# Changing a minibinder against L-carnitine dehydrogenase

The target was L-carnitine dehydrogenase from Alphaproteobacteria.

Target sequence: MSDAAPFLSSYHAVEEGWIDFNGHMNMGYYTVLFDRCADEAFAEMGFGPDYVATRNLTTFSAEFHIRYLREVKLGDRVRSTFYLLDHDEKRFHSFQELYHEDGWLAATGEGLTLHVDLGGPRVTPMPEDVRNRVEAMAQAHAALPRPDGVGRKIGIRRKG

Starting binder sequence: SKEEVKKQFLSLLKFFLKMMKEKHKDTDSSTLSFTFNASSDEEREFLAEVAKKFFENQGLKVEVSKSGNEVVVIVFAESGNRKIELRIRIRS

Predicted structure:
Amino acid sequence: MSDAAPFLSSYHAVEEGWIDFNGHMNMGYYTVLFDRCADEAFAEMGFGPDYVATRNLTTFSAEFHIRYLREVKLGDRVRSTFYLLDHDEKRFHSFQELYHEDGWLAATGEGLTLHVDLGGPRVTPMPEDVRNRVEAMAQAHAALPRPDGVGRKIGIRRKG
Amino acid sequence: SKEEVKKQFLSLLKFFLKMMKEKHKDTDSSTLSFTFNASSDEEREFLAEVAKKFFENQGLKVEVSKSGNEVVVIVFAESGNRKIELRIRIRS
Repeated sequence: MSDAAPFLSSYHAVEEGWIDFNGHMNMGYYTVLFDRCADEAFAEMGFGPDYVATRNLTTFSAEFHIRYLREVKLGDRVRSTFYLLDHDEKRFHSFQELYHEDGWLAATGEGLTLHVDLGGPRVTPMPEDVRNRVEAMAQAHAALPRPDGVGRKIGIRRKG
Repeated sequence: SKEEVKKQFLSLLKFFLKMMKEKHKDTDSSTLSFTFNASSDEEREFLAEVAKKFFENQGLKVEVSKSGNEVVVIVFAESGNRKIELRIRIRS
């Protein structure tokens, strides 16, 4: 119980093709890093290319909100936590913290994912075996304090 | 076959076009994303071009970025006061 932790991905490197002429990472490639990190958590729940190939079922990201906190550079290695915050039979609410290899927080991502039948295509409930794995991850994460930034709205933040 | 993959892919693009233009009951989305697993680098490039042409024919702005074994097609749309991005990650 006290050892509960979010899922933690392996390290992924910032690639040369993601860097503009000023040496800054293109904001769109943060989504690639988040996706690669989340792929690993989804694999733990049974999603991924094999799930698609054998069942014609997949997951789509319907919403993703990124906070850019500290810039990463070419060759930096990053990894993300993955929190399964909420779910139902066809949807997941998740939060990711993208950490630089030196331990500082580079970005956060908050997402809504839909389970989809490619035969429609249409949003559809998960089969029981995958649903059970989703519920297991949710239970493992239920005791965790919500990370800073969950549900944060864009706005000017004022202190008295 | 190439023709069957194209048909399936176009069906997905139509689904996302509808979601971008209309409110879907399961989401109030402003950023949509999906990943398509291509069987080869050639298929990846083909599908990226299919996506680009499909959305440009709808009058939407499209950007294409390539990185390693992935191509990302980014589609920009507006619906009322909403600004919507669709990101299609095609990997081989």

None of these binders was made or tested; all structures and binding effects were computed.

## Design 1: E70->K

In strand 3 of the binder, E70 formed a salt bridge with target R36. For the E70->K variant, binding was expected to be weaker than that of the parent sequence, the best design so far. The variant could not be placed reliably on the target. Lysine probably turned attraction to the arginine into repulsion, and the change was dropped.

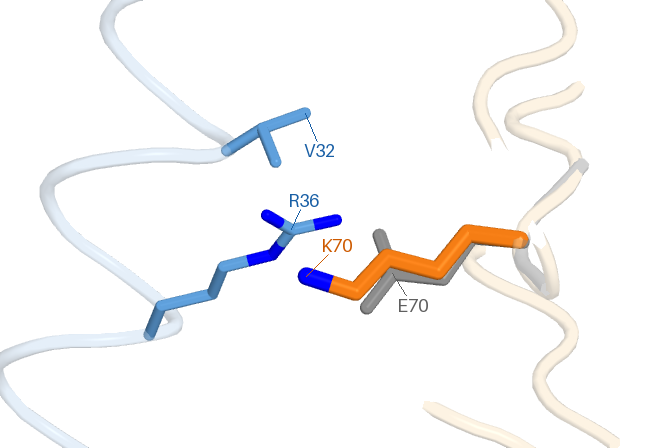
E70->K is overlaid on the parent's pose, with the old side chain gray, the new one orange, and target V32 and R36 blue. The close-ups each come from a single predicted structure, whose polar contacts are dashed; a bond that most other predictions lack is treated as absent in the text.

## Design 2: L12->Y

Binder L12, in helix 1, rested against target F60, L118 and P121. When L12->Y was introduced, the modelled complex was weaker. No dependable binding arrangement emerged, but tyrosine may have been too bulky or polar for this hydrophobic patch. Leucine stayed.

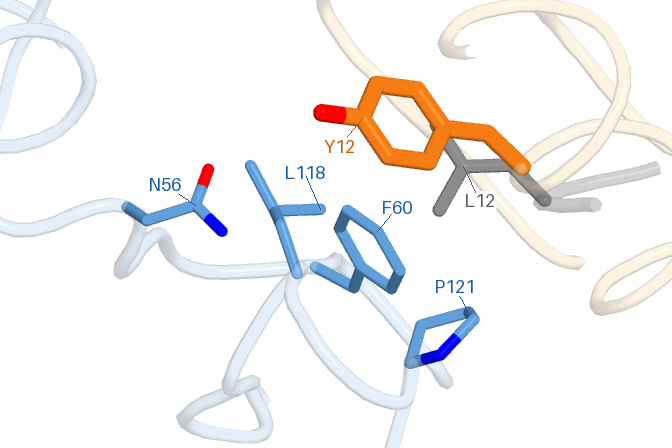
L12->Y is shown with target N56, F60, L118 and P121.

## Design 3: E70->D

This change shortened binder E70, the partner of target R36, while preserving its charge. The E70->D variant roughly kept its predicted affinity. Aspartate maintained the salt bridge; elsewhere, binder S67 gained a backbone hydrogen bond to target R36, and binder R89 lost its salt bridge to target D35. Charge seemed to matter more than length here. The parent sequence retained E70.

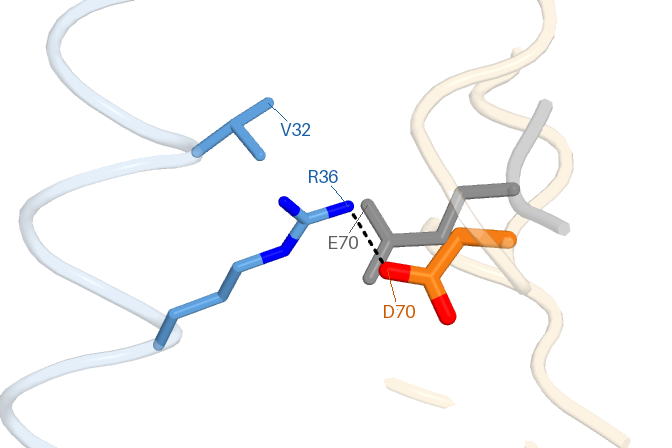
E70->D is shown with target V32 and R36.

## Design 4: S65->N

In strand 2, binder S65 lay against target Y29 and hydrogen-bonded to it. With S65->N in the binder, the predicted result was little change in binding. Asparagine still touched Y29 but made no hydrogen bond, and binder R87 lost contact with target T31. The hydrogen bond therefore appeared dispensable, although the change was not carried forward.

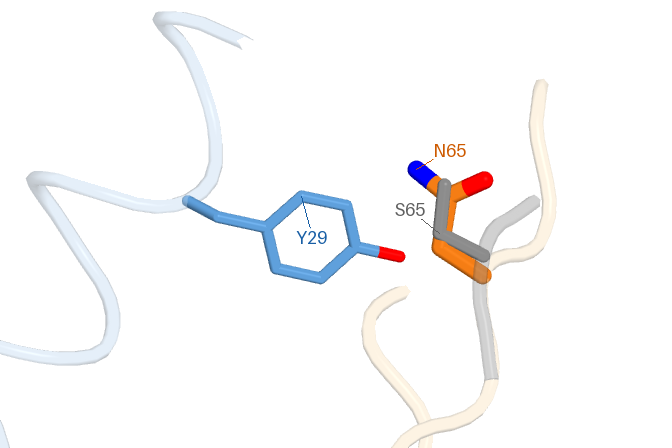
S65->N is shown with target Y29.

## Design 5: N37->Y

Binder N37, in strand 1, touched target P49. The predicted interface for N37->Y was far better than that of the parent sequence. Tyrosine spread across target G48, P49 and V52, and binder S67 gained a hydrogen bond to target R36. Aromatic rings stack well against proline, and covering more of this nonpolar surface probably accounted for the gain. Y37 entered the parent sequence.

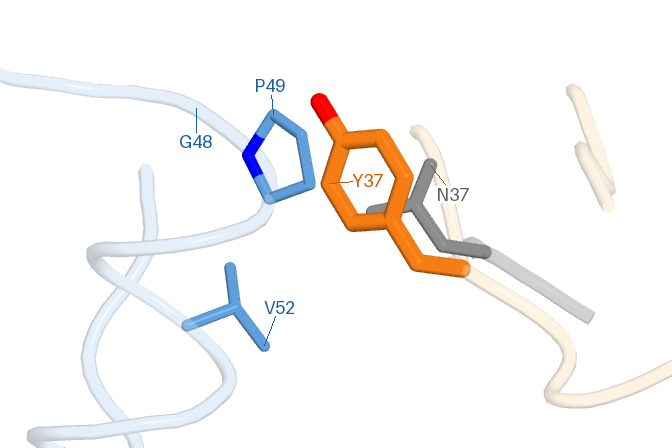
N37->Y is shown with target G48, P49 and V52.

## Design 6: L32->Y

Also in strand 1, binder L32 only grazed target S61 and A62. For the L32->Y variant, binding was expected to be weaker than the parent's. Tyrosine made fuller contact with A62, so the contacts alone did not explain the loss. A rigid ring may have fitted poorly beside the target's strand. Leucine was retained.

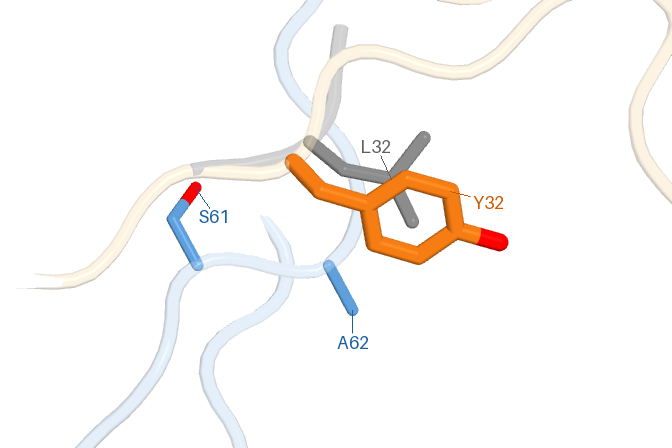
L32->Y is shown with target S61 and A62.

## Design 7: F15->L

From helix 1, binder F15 pressed against target F60 and P121. When F15->L was introduced, the modelled complex was far weaker. Leucine reached the same residues, so no missing partner explained the result. Possibly a flat aromatic face suited the target's phenylalanine and proline rings in a way that leucine could not. F15 stayed.

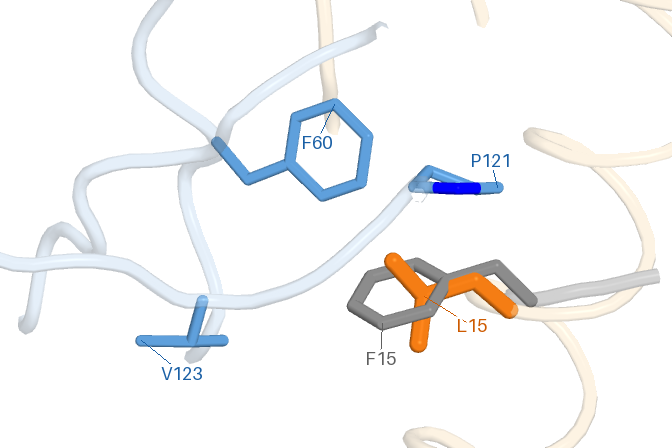
F15->L is shown with target F60, P121 and V123.

## Design 8: R87->F

Binder R87, in strand 4, lay against target G28 and T31 and hydrogen-bonded to the G28 backbone. The R87->F variant gained a great deal of predicted affinity. Phenylalanine gave up the hydrogen bond but covered target G28, T31 and V32, while binder S33 gained a hydrogen bond to target D35. Glycine leaves a flat spot on a helix, and the ring probably suited that spot better than a flexible, charged chain did. F87 joined Y37 in the parent sequence.

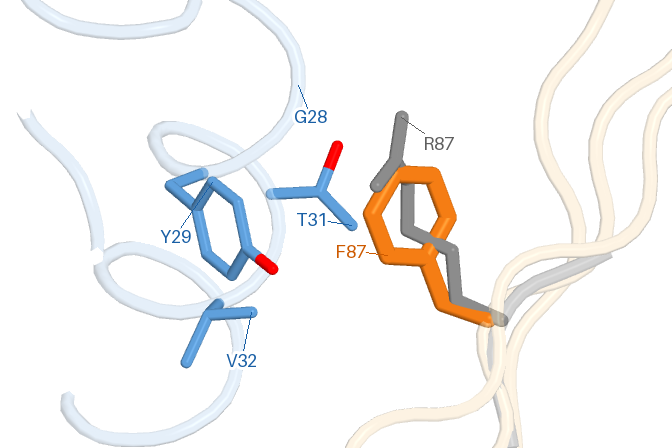
R87->F is shown with target G28, Y29, T31 and V32.

## Design 9: V72->A

In strand 3, binder V72 met target V32. With V72->A in the binder, the predicted result was weaker binding. Alanine made no lasting contact with the target, suggesting that valine's methyl groups had filled useful space against the target's helix. The change was discarded.

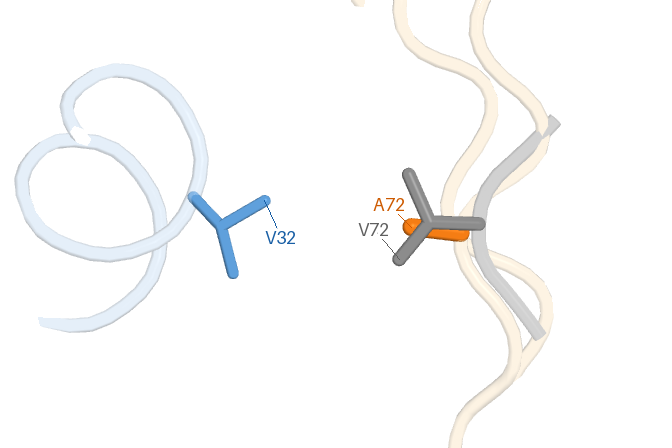
V72->A is shown with target V32.

## Design 10: F16->L

Binder F16, in helix 1, leaned on target F60. The predicted interface for F16->L was about equal to the parent's. Leucine still met F60, but the surrounding contacts shifted. Binder F15, L32 and F34 picked up target V116, F60 and T58, respectively, while binder L12 lost target L118 and P121, and binder M19 lost target A62. These gains and losses may have cancelled out. The parent sequence kept F16.

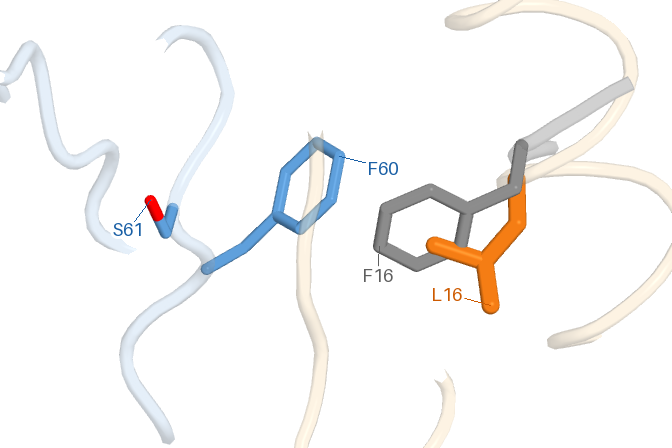
F16->L is shown with target F60 and S61.

## Design 11: F34->E

Binder F34 contacted target F60 from strand 1. For the F34->E variant, binding was expected to be far weaker than the parent's. Glutamate touched target F60 and S61 and added a hydrogen bond to the S61 backbone. That bond probably could not repay the cost of removing an aromatic ring and partly burying a charge among hydrophobic side chains. F34 remained.

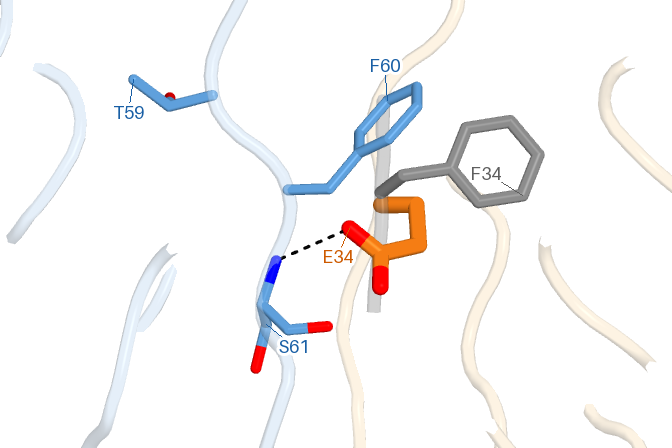
F34->E is shown with target T59, F60 and S61.

## Design 12: E70->Y

This change put a neutral ring in place of binder E70, which still paired with target R36. When E70->Y was introduced, the modelled complex was far weaker. Tyrosine settled against target V32, and the salt bridge disappeared, as did the hydrogen bonds from binder S33 to target D35 and from binder S67 to target R36. Binder R89 no longer sat near the like charge of R36, but that relief apparently did not offset the disrupted polar network. E70 was kept.

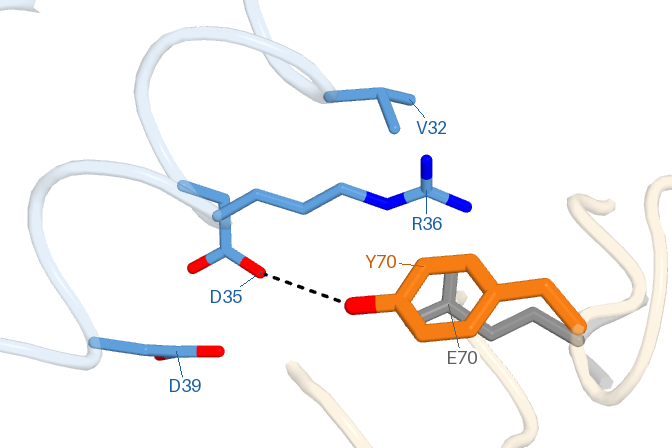
E70->Y is shown with target V32, D35, R36 and D39.

## Design 13: I74->M

Binder I74, in strand 3, sat against target Y29. The I74->M variant held roughly the same predicted affinity as its parent. Methionine preserved the contact, suggesting that either nonpolar shape could serve beside this ring. The change was not adopted.

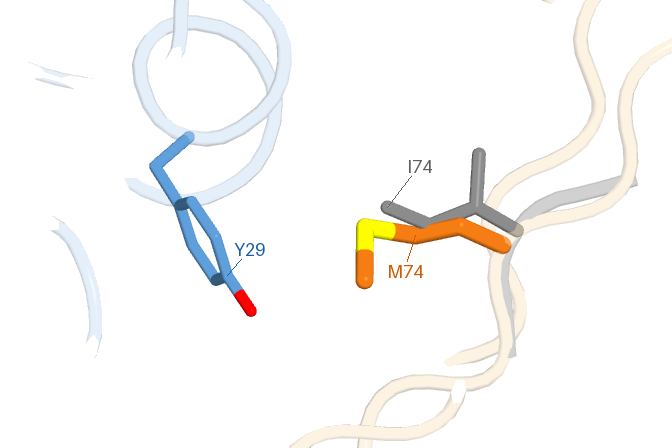
I74->M is shown with target Y29.

## Design 14: L32->M

In the parent sequence as it then stood, L32 of the binder's strand 1 contacted target A62. With L32->M in the binder, the predicted result was essentially unchanged binding. Methionine also met A62, although binder M19 lost its own contact there. A flexible chain may have adapted to this space more easily than tyrosine had. L32 stayed.

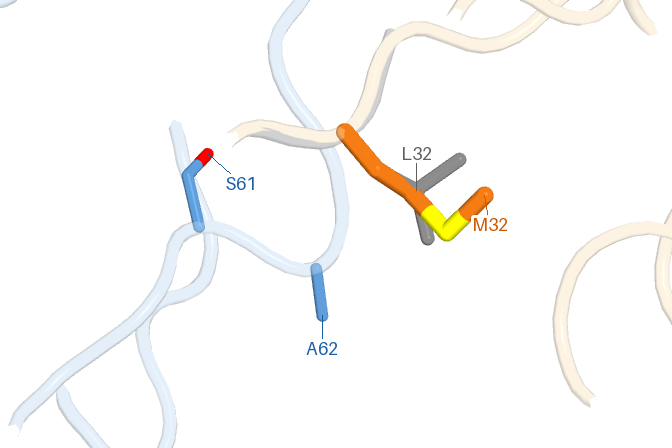
L32->M is shown with target S61 and A62.

## Design 15: F15->T

This change placed a small polar residue at binder F15, whose ring lay against target F60 and P121. The predicted interface for F15->T was worse than the parent's. Threonine touched P121 but no longer reached F60. Both replacements at this position pointed to a preference for the aromatic ring, although the contacts did not explain why leucine had fared worse than threonine. F15 was retained.

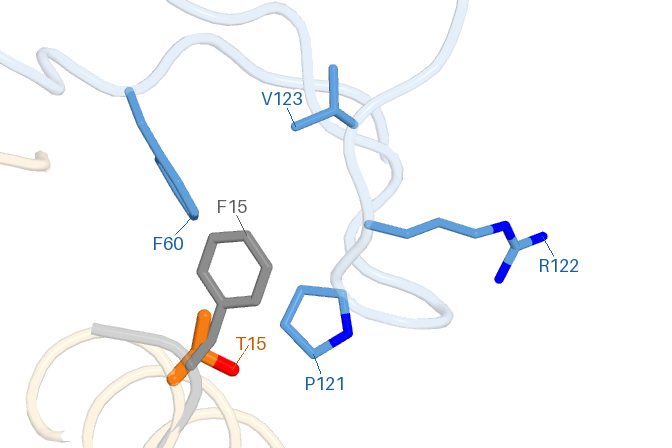
F15->T is shown with target F60, P121, R122 and V123.

## The resulting binder: N37->Y and R87->F

The best overall was design 8, which carried N37->Y and R87->F. Its interface was modelled with confidence, and its predicted binding was far better than that of the starting binder.

Final binder sequence: SKEEVKKQFLSLLKFFLKMMKEKHKDTDSSTLSFTFYASSDEEREFLAEVAKKFFENQGLKVEVSKSGNEVVVIVFAESGNRKIELFIRIRS

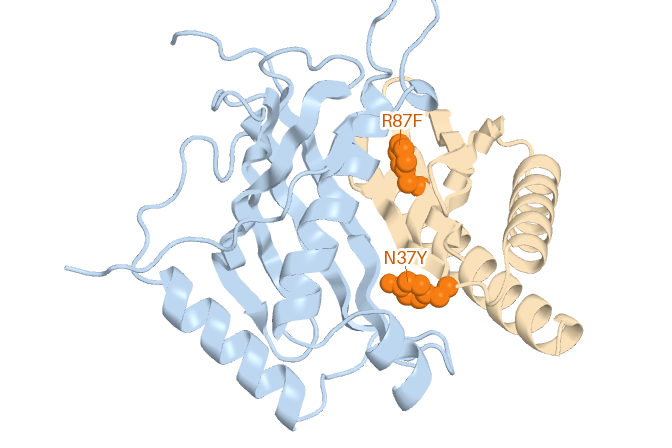
The whole final complex is shown with the target pale blue, the binder pale orange, and the changed binder side chains Y37 and F87 as orange spheres.

## What the target wanted from a binder

The predictions favored aromatic rings on the target's nonpolar patches: binder Y37 against target P49 and V52, and binder F87 against target G28, T31 and V32. They also favored keeping binder L12, F15 and F34 around the patch formed by target F60, L118 and P121, and binder V72 against target V32. Binder positions 16, 32 and 74 accepted leucine, methionine and methionine, respectively. Alongside these side chains, binder T31 and S33 paired backbone to backbone with target F64 and S61 in the final model.

Among polar contacts, the predictions favored an acid at binder position 70, either glutamate or aspartate, facing target R36. Binder R89 and R91 formed salt bridges with target D39 but were never varied, and position 65 tolerated asparagine.

The binder changes to avoid, by these predictions, were losing the negative charge at 70, removing the ring at 15, placing an acid at 34, trimming 72 to alanine, and putting tyrosine at 12 or 32. Added contact did not by itself improve predicted binding; it appeared to help when the side chain's shape and polarity matched the surface beneath it.